Tuning a nanobody against a bacterial DUF6883 domain-containing protein

The target, a DUF6883 domain-containing protein: MRIRPDATISRDKLVKYLLVSRPWDDKSVFLSRAGYTLANPDDLEHAIRELAASVGASEDARNEYGVFWRVEGELVGPLARLAVELIWMRRQINERFPFVALKPRRVPKKPAKPGDSHVA

The starting nanobody, numbered sequentially rather than by an antibody scheme: QVQLQESGGGSVQPGGSLTLSCAASGYTSSIFAYGWFRQAPGKENEGVAAIFTNDGSTTYADSVKGRFTISRDNAKDTVYLRMNSLKPEDTAIYYCASRGTTSVRPVRFEYWGQGTQVTVSS

Predicted complex (target, then binder):
Amino acid sequence: MRIRPDATISRDKLVKYLLVSRPWDDKSVFLSRAGYTLANPDDLEHAIRELAASVGASEDARNEYGVFWRVEGELVGPLARLAVELIWMRRQINERFPFVALKPRRVPKKPAKPGDSHVA
Amino acid sequence: QVQLQESGGGSVQPGGSLTLSCAASGYTSSIFAYGWFRQAPGKENEGVAAIFTNDGSTTYADSVKGRFTISRDNAKDTVYLRMNSLKPEDTAIYYCASRGTTSVRPVRFEYWGQGTQVTVSS
Repeated sequence: MRIRPDATISRDKLVKYLLVSRPWDDKSVFLSRAGYTLANPDDLEHAIRELAASVGASEDARNEYGVFWRVEGELVGPLARLAVELIWMRRQINERFPFVALKPRRVPKKPAKPGDSHVA
Repeated sequence: QVQLQESGGGSVQPGGSLTLSCAASGYTSSIFAYGWFRQAPGKENEGVAAIFTNDGSTTYADSVKGRFTISRDNAKDTVYLRMNSLKPEDTAIYYCASRGTTSVRPVRFEYWGQGTQVTVSS
């Protein structure tokens, strides 16, 4: 299954969680290694959407409120690529498909092309 | 158009320091981010550091974090890379690059300097 192009990415998820230093579940240090900060939340949103459009999703989990879908791949950032899992939820009751979580994934790092840190 | 010119490269011993400069000219008001990239012999280009003009925030590759500092002066047309605790693996051609914003392709650096050589020899 592919994540729909109209699936929701909350702005608050980007600028109040992912890109903010936190005492728990802190993704900001991980994301900063590829060049994502509070300065460029649109870069992160774009990279999440490009990855979700390019790779098929697999069912991750299921509960009484919906189905969780996992997208595995690389975010292409300004400085480097990051190996990640993206978690989306297809809600039972309102047909919304929000982006839920970004998780680091362990893979060998590959260098970016000169001056180009994204996959075409 | 934007033009970028690097300076400050040279040879140093391991553990030494260098500061690279990047002078920007032309339509510099369009610049959203400056970046430093490097290419070692036989290797692909890699991102080193970036600074964003909207809020002055900075980011670094893991390999240089804690050793290198990107900064921008108050005139805002010159960017620096202060490199401390240099190692032989830091040997590369260092490039200054800049980009504007786009709603479609925000990650691409558009303008590049010609590079300056940094050599760290044991």

All structures and binding outcomes here are computed predictions, with no experiment behind them.

1. The mutation S57R replaces a CDR2 serine that hydrogen-bonds to target Thr37. The variant ranks lower than the starting design, which remains the current lead. No reliable binding pose emerges, perhaps because arginine is too long to reproduce the hydroxyl's short-range bond.

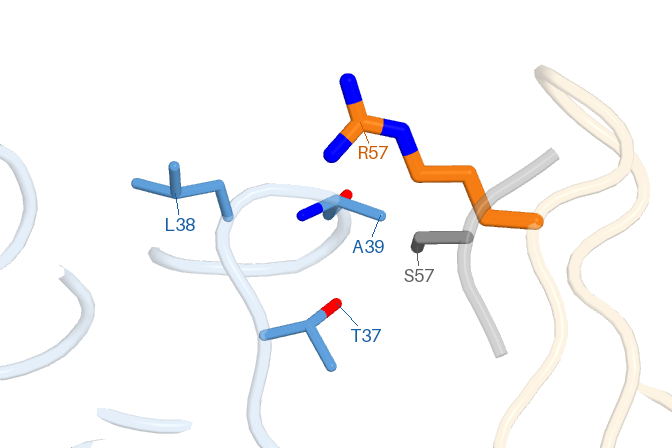
S57R, with the old side chain in gray, the new one in orange, and target Thr37, Leu38 and Ala39 in blue. The close-ups each come from a single predicted structure, whose polar contacts are dashed; the discussion ignores those that don't recur across predictions.

2. In CDR1, F32I exchanges a ring resting against target Asn40 for a branched aliphatic side chain. Predicted affinity is lower. The nanobody cannot be placed with confidence, and a flat ring may cover the asparagine amide better than isoleucine can.

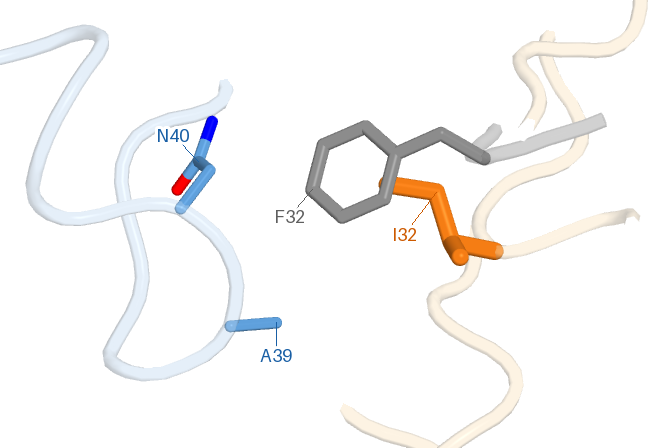
F32I beside target Ala39 and Asn40.

3. F109Y adds a hydroxyl to a CDR3 phenylalanine that only grazes target Pro78. Computed binding goes down. The pose becomes uncertain, which so faint an original contact does not explain.

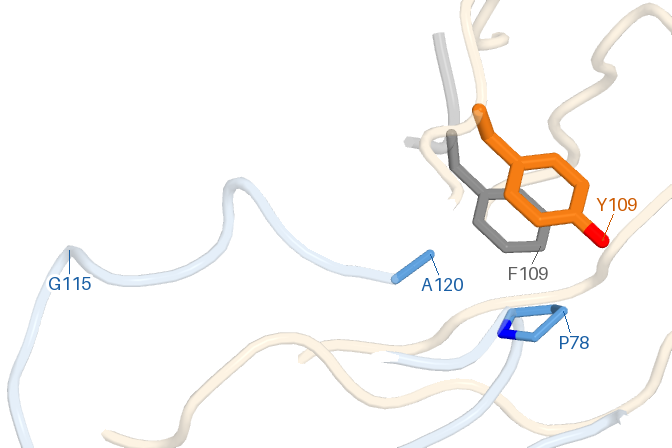
F109Y with target Pro78, Gly115 and Ala120.

4. Val107 in CDR3 lies against target Gly77 and Pro78, and V107G removes its side chain. This variant is a far better predicted binder and becomes the current lead. The Gly107 backbone now hydrogen-bonds to target Asp43. Glycine's small size and conformational freedom probably let the loop settle where its main chain can reach the carboxylate.

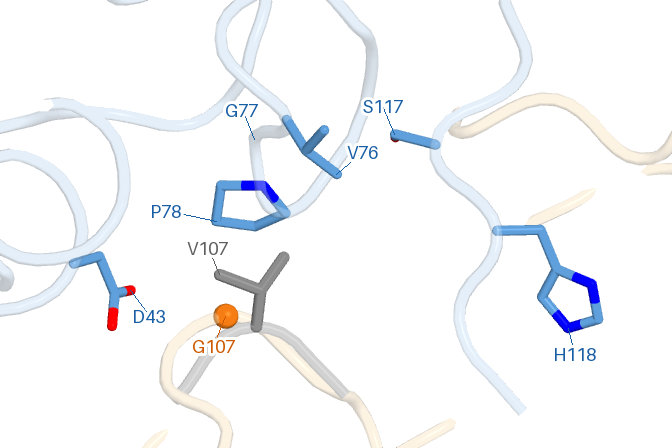
V107G among target residues including Asp43, Gly77 and Pro78.

5. R99F puts phenylalanine in place of the CDR3 arginine that forms a salt bridge with target Asp43. Predicted affinity is far lower than for the current lead. No dependable pose is found, plausibly because a neutral ring leaves the acidic side chain without its countercharge.

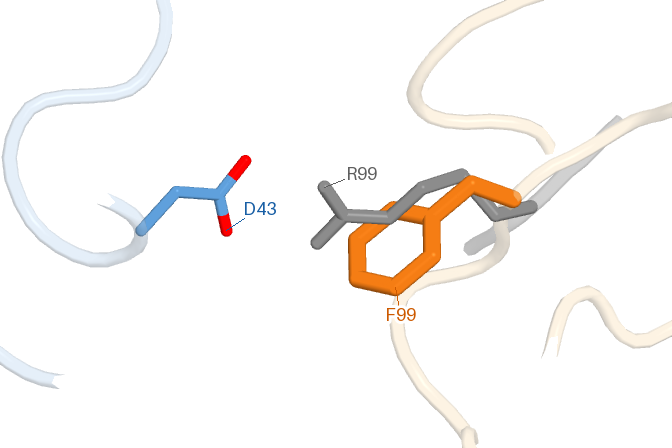
R99F laid onto the earlier design's pose, with target Asp43.

6. Thr59 in CDR2 hydrogen-bonds to the backbone of target Ser32 and touches both that residue and target Gly35. With T59I, the design ranks lower. Ile59 contacts target Gly35 and Leu79 but has no hydroxyl to bond with. Elsewhere, binder Gly47 loses its backbone hydrogen bond with target Leu79, binder Ser57 its bond to target Thr37, and binder Asp62 its packing against target Arg33. The larger side chain seems to unsettle the surrounding interface.

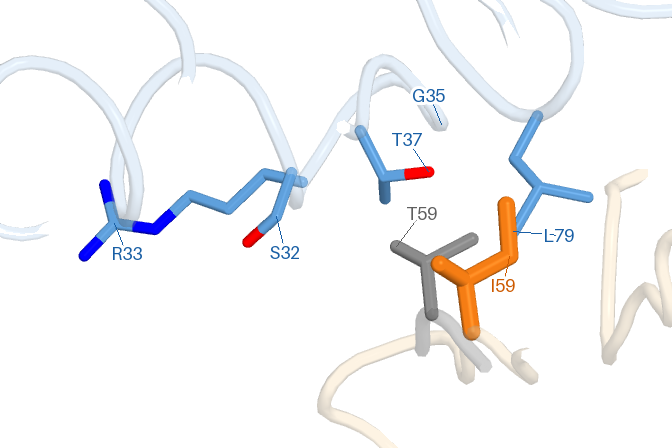
T59I with target Ser32, Arg33, Gly35, Thr37 and Leu79.

7. F52Y adds a hydroxyl to the CDR2 ring that sits against target Ala39 and Asn40. Computed binding goes up, and the mutation joins V107G in the current lead. Tyr52 keeps the packing and adds hydrogen bonds to target Asn40 and the backbone of target Gly35. The ring apparently holds its hydroxyl within reach of polar groups that phenylalanine cannot engage.

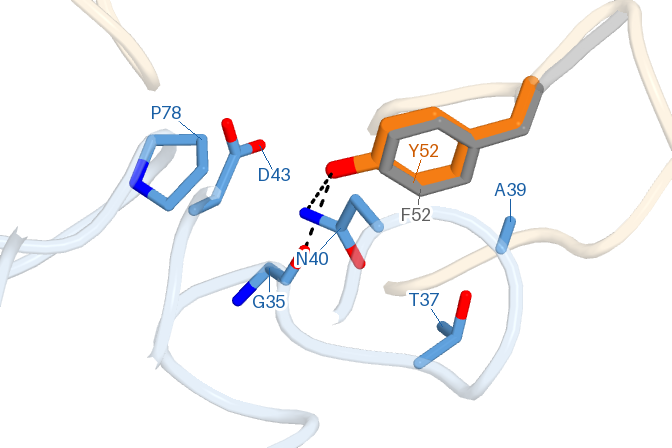
F52Y among target residues including Gly35, Ala39 and Asn40.

8. Y52T trades that tyrosine, with its contacts to target Gly35, Ala39 and Asn40, for a small hydroxyl-bearing residue. The result is a much poorer predicted binder. Its pose is unresolved, suggesting that a hydroxyl is of little use here without a ring to supply reach and packing.

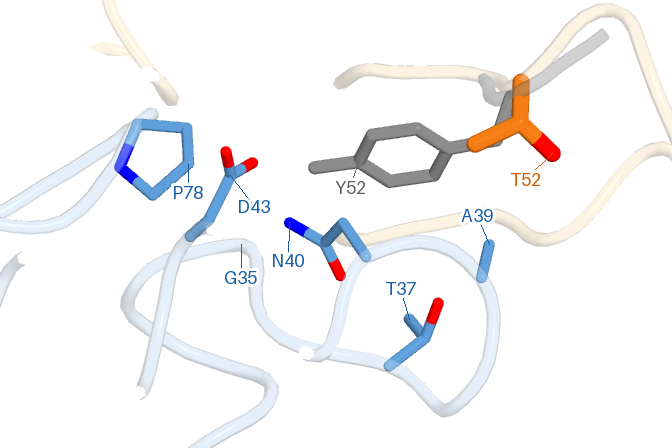
Y52T overlaid on the earlier design's pose, near target Gly35, Ala39 and Asn40.

9. F32M offers target Asn40 a flexible, nonpolar chain in place of the CDR1 ring that leans on it. The variant ranks lower. Met32 only brushes target Ala39 and Asn40, and the pose shifts, so hydrophobicity alone seems unable to replace a rigid, flat surface.

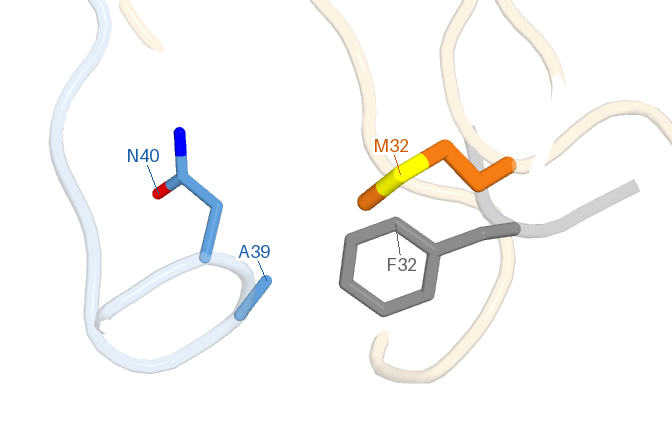
F32M next to target Ala39 and Asn40.

10. In the current lead, Pro106 of CDR3 rests against target His46, and P106R makes it long and positively charged. Computed binding goes down sharply. Arg106 still touches the histidine, while binder Ser57 loses its packing against target Thr37. These contacts hardly explain so large a drop, though the loop may need a compact residue that restricts its motion.

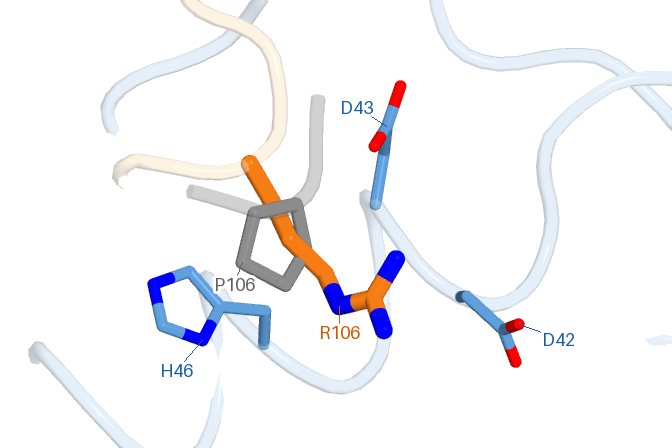
P106R with target Asp42, Asp43 and His46.

11. P106G removes the same proline ring from beside target His46. Predicted affinity is much lower. The complex has no trustworthy pose, probably because glycine both gives up the packing surface and loosens the loop. What glycine achieves at binder position 107 does not transfer to its neighbor.

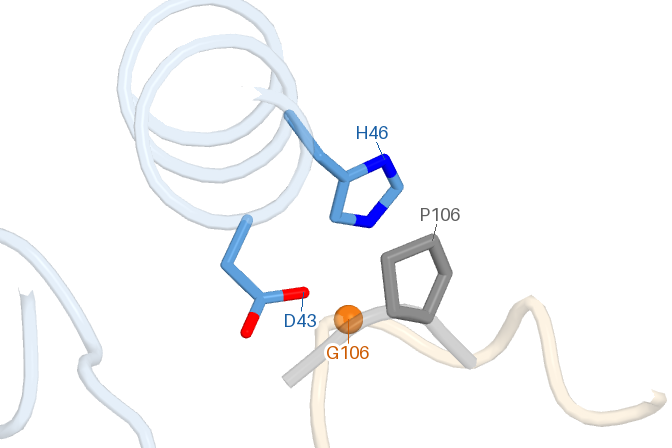
P106G placed on the earlier design's pose, with target Asp43 and His46.

12. Y52N substitutes a short amide for the CDR2 tyrosine, which packs against target Ala39 and Asn40 and bonds to target Gly35 and Asn40. This variant ranks far lower. It yields no convincing pose. Asparagine can form hydrogen bonds but, like threonine, presumably lacks the length and surface this site needs.

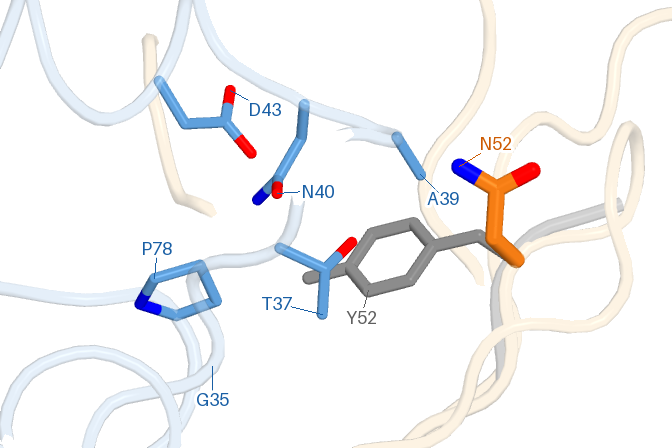
Y52N superimposed on the earlier design's pose, near target Gly35, Ala39 and Asn40.

13. F32Y keeps the CDR1 ring that meets target Asn40 and gives it a hydroxyl. It makes a poorer predicted binder. Tyr32 retains the packing and even gains a hydrogen bond to the backbone of target Ala39, so the contacts do not account for the decline. The new bond may fail to repay the cost of stripping water from the hydroxyl.

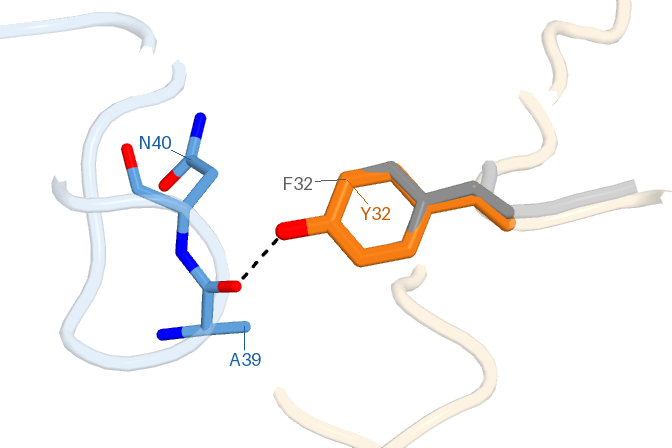
F32Y alongside target Ala39 and Asn40.

14. T59L brings leucine to the CDR2 position where threonine now packs against target Ser32 and Gly35. Predicted affinity is far lower. The binding mode is uncertain. Together with T59I, this suggests that the site suits a small polar residue better than a bulkier hydrophobic one.

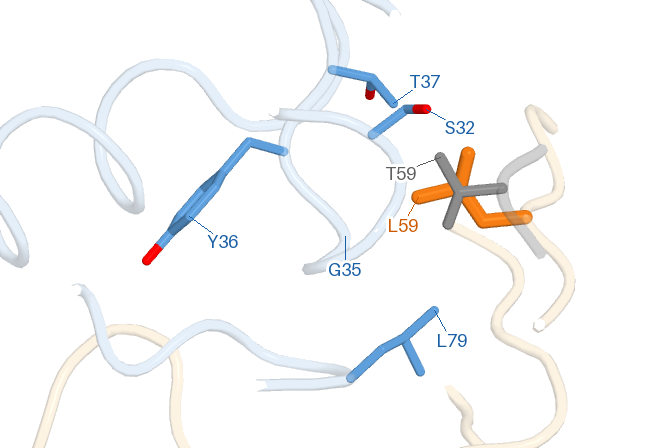
T59L with target Ser32, Gly35, Tyr36, Thr37 and Leu79.

15. P106V replaces the CDR3 proline that contacts target His46 with valine. Computed binding is essentially unchanged, and the current lead keeps proline. Val106 touches target Asp43 and His46, and binder Tyr52 gains contact with target Thr37. Unlike arginine or glycine, valine offers a compact nonpolar side chain that restricts the backbone, which may be why it can stand in.

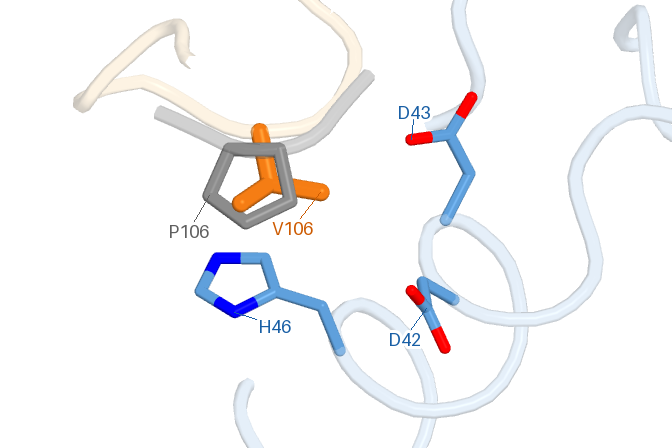
P106V beside target Asp42, Asp43 and His46.

16. Asn54 in CDR2 lies against target Ala39 and hydrogen-bonds to its backbone, and N54F swaps the amide for a ring. The design ranks much lower. No reliable pose remains, likely because phenylalanine cannot make that bond and adds bulk close to the target's main chain.

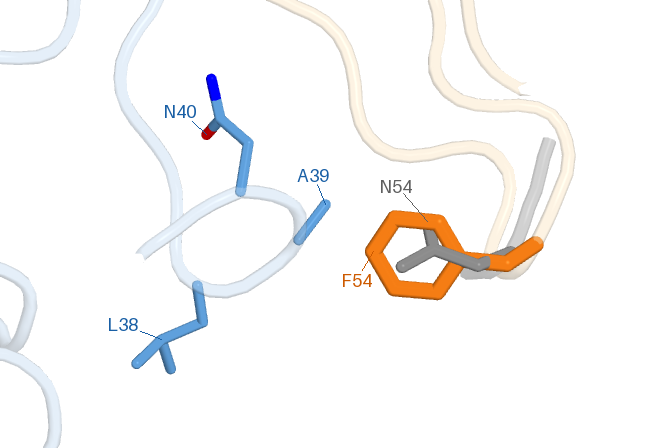
N54F laid onto the earlier design's pose, with target Leu38, Ala39 and Asn40.

17. F32Q places a polar amide where the CDR1 phenylalanine covers target Asn40. Computed binding goes down steeply. Gln32 makes no lasting contact with the target. Although amides can pair with each other, every substitution tried here points to a preference for a flat, nonpolar ring.

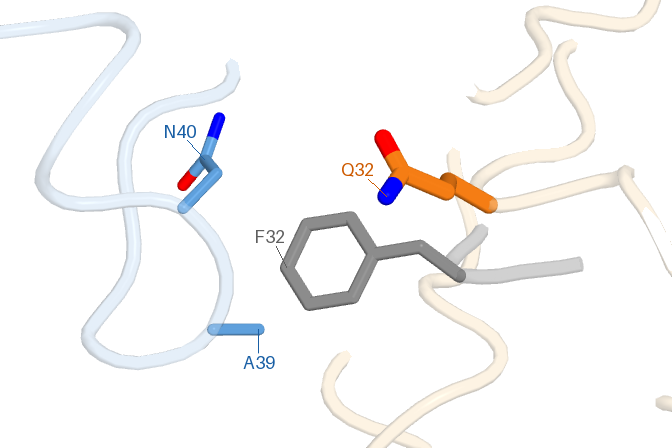
F32Q with target Ala39 and Asn40.

18. R108K shortens a CDR3 arginine that just skims target Val76, while preserving its charge. The variant ranks about the same and is not carried forward. Lys108 has no persistent target contact, suggesting that this side chain contributes little direct packing.

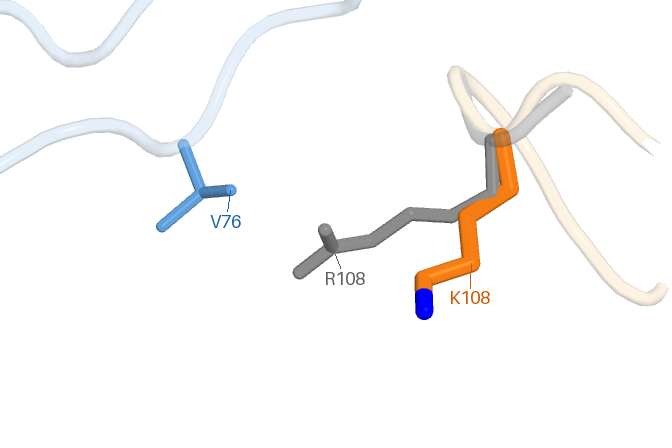
R108K with target Val76.

The best design overall carries V107G and F52Y. It ranks far higher than the starting nanobody, and its interface is predicted with moderate confidence.

Its sequence is: QVQLQESGGGSVQPGGSLTLSCAASGYTSSIFAYGWFRQAPGKENEGVAAIYTNDGSTTYADSVKGRFTISRDNAKDTVYLRMNSLKPEDTAIYYCASRGTTSVRPGRFEYWGQGTQVTVSS

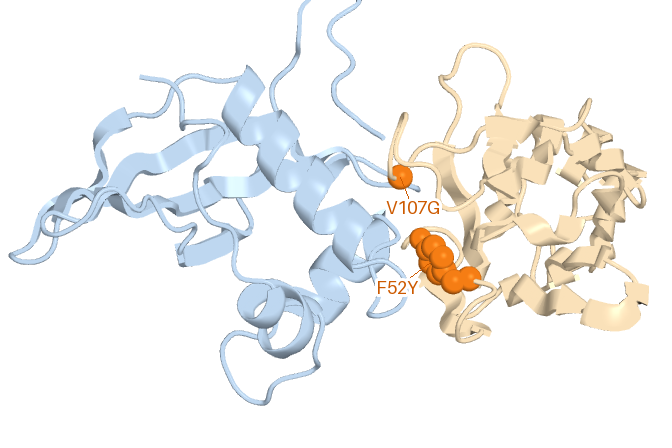
The final complex, with the target in pale blue, the binder in pale orange and the side chains that differ from the start as orange spheres.

The predictions favor a binder whose CDR2 fits closely along the target loop from Gly35 to Asn40. Binder position 52 does best with tyrosine, which combines ring packing with hydrogen bonding. Around it, small polar residues are preferred: Asn54 at target Ala39, Ser57 at target Thr37, and Thr59 at target Ser32 and Gly35. From CDR1, Phe32 suits target Asn40 better than any replacement tried.

In CDR3, the predictions favor meeting target Asp43 with both the charge of Arg99 and the backbone of Gly107, and meeting target His46 with a compact proline or valine at position 106. Binder Phe109, against target Pro78, is preferred to tyrosine, while position 108 accepts arginine or lysine. The modelled interface also includes binder Phe37, Gly47 and Ala50 around target Leu79, and a salt bridge from binder Asp62 to target Arg33, though no variant tests those positions.

The changes to avoid, by these predictions, are putting bulky residues at the small polar CDR2 positions, removing the rings at binder positions 32 and 52, trading the charge at 99 for a ring, and placing glycine or arginine at 106. An added hydroxyl has to be judged site by site, since it raises predicted affinity at binder position 52 and lowers it at 32 and 109.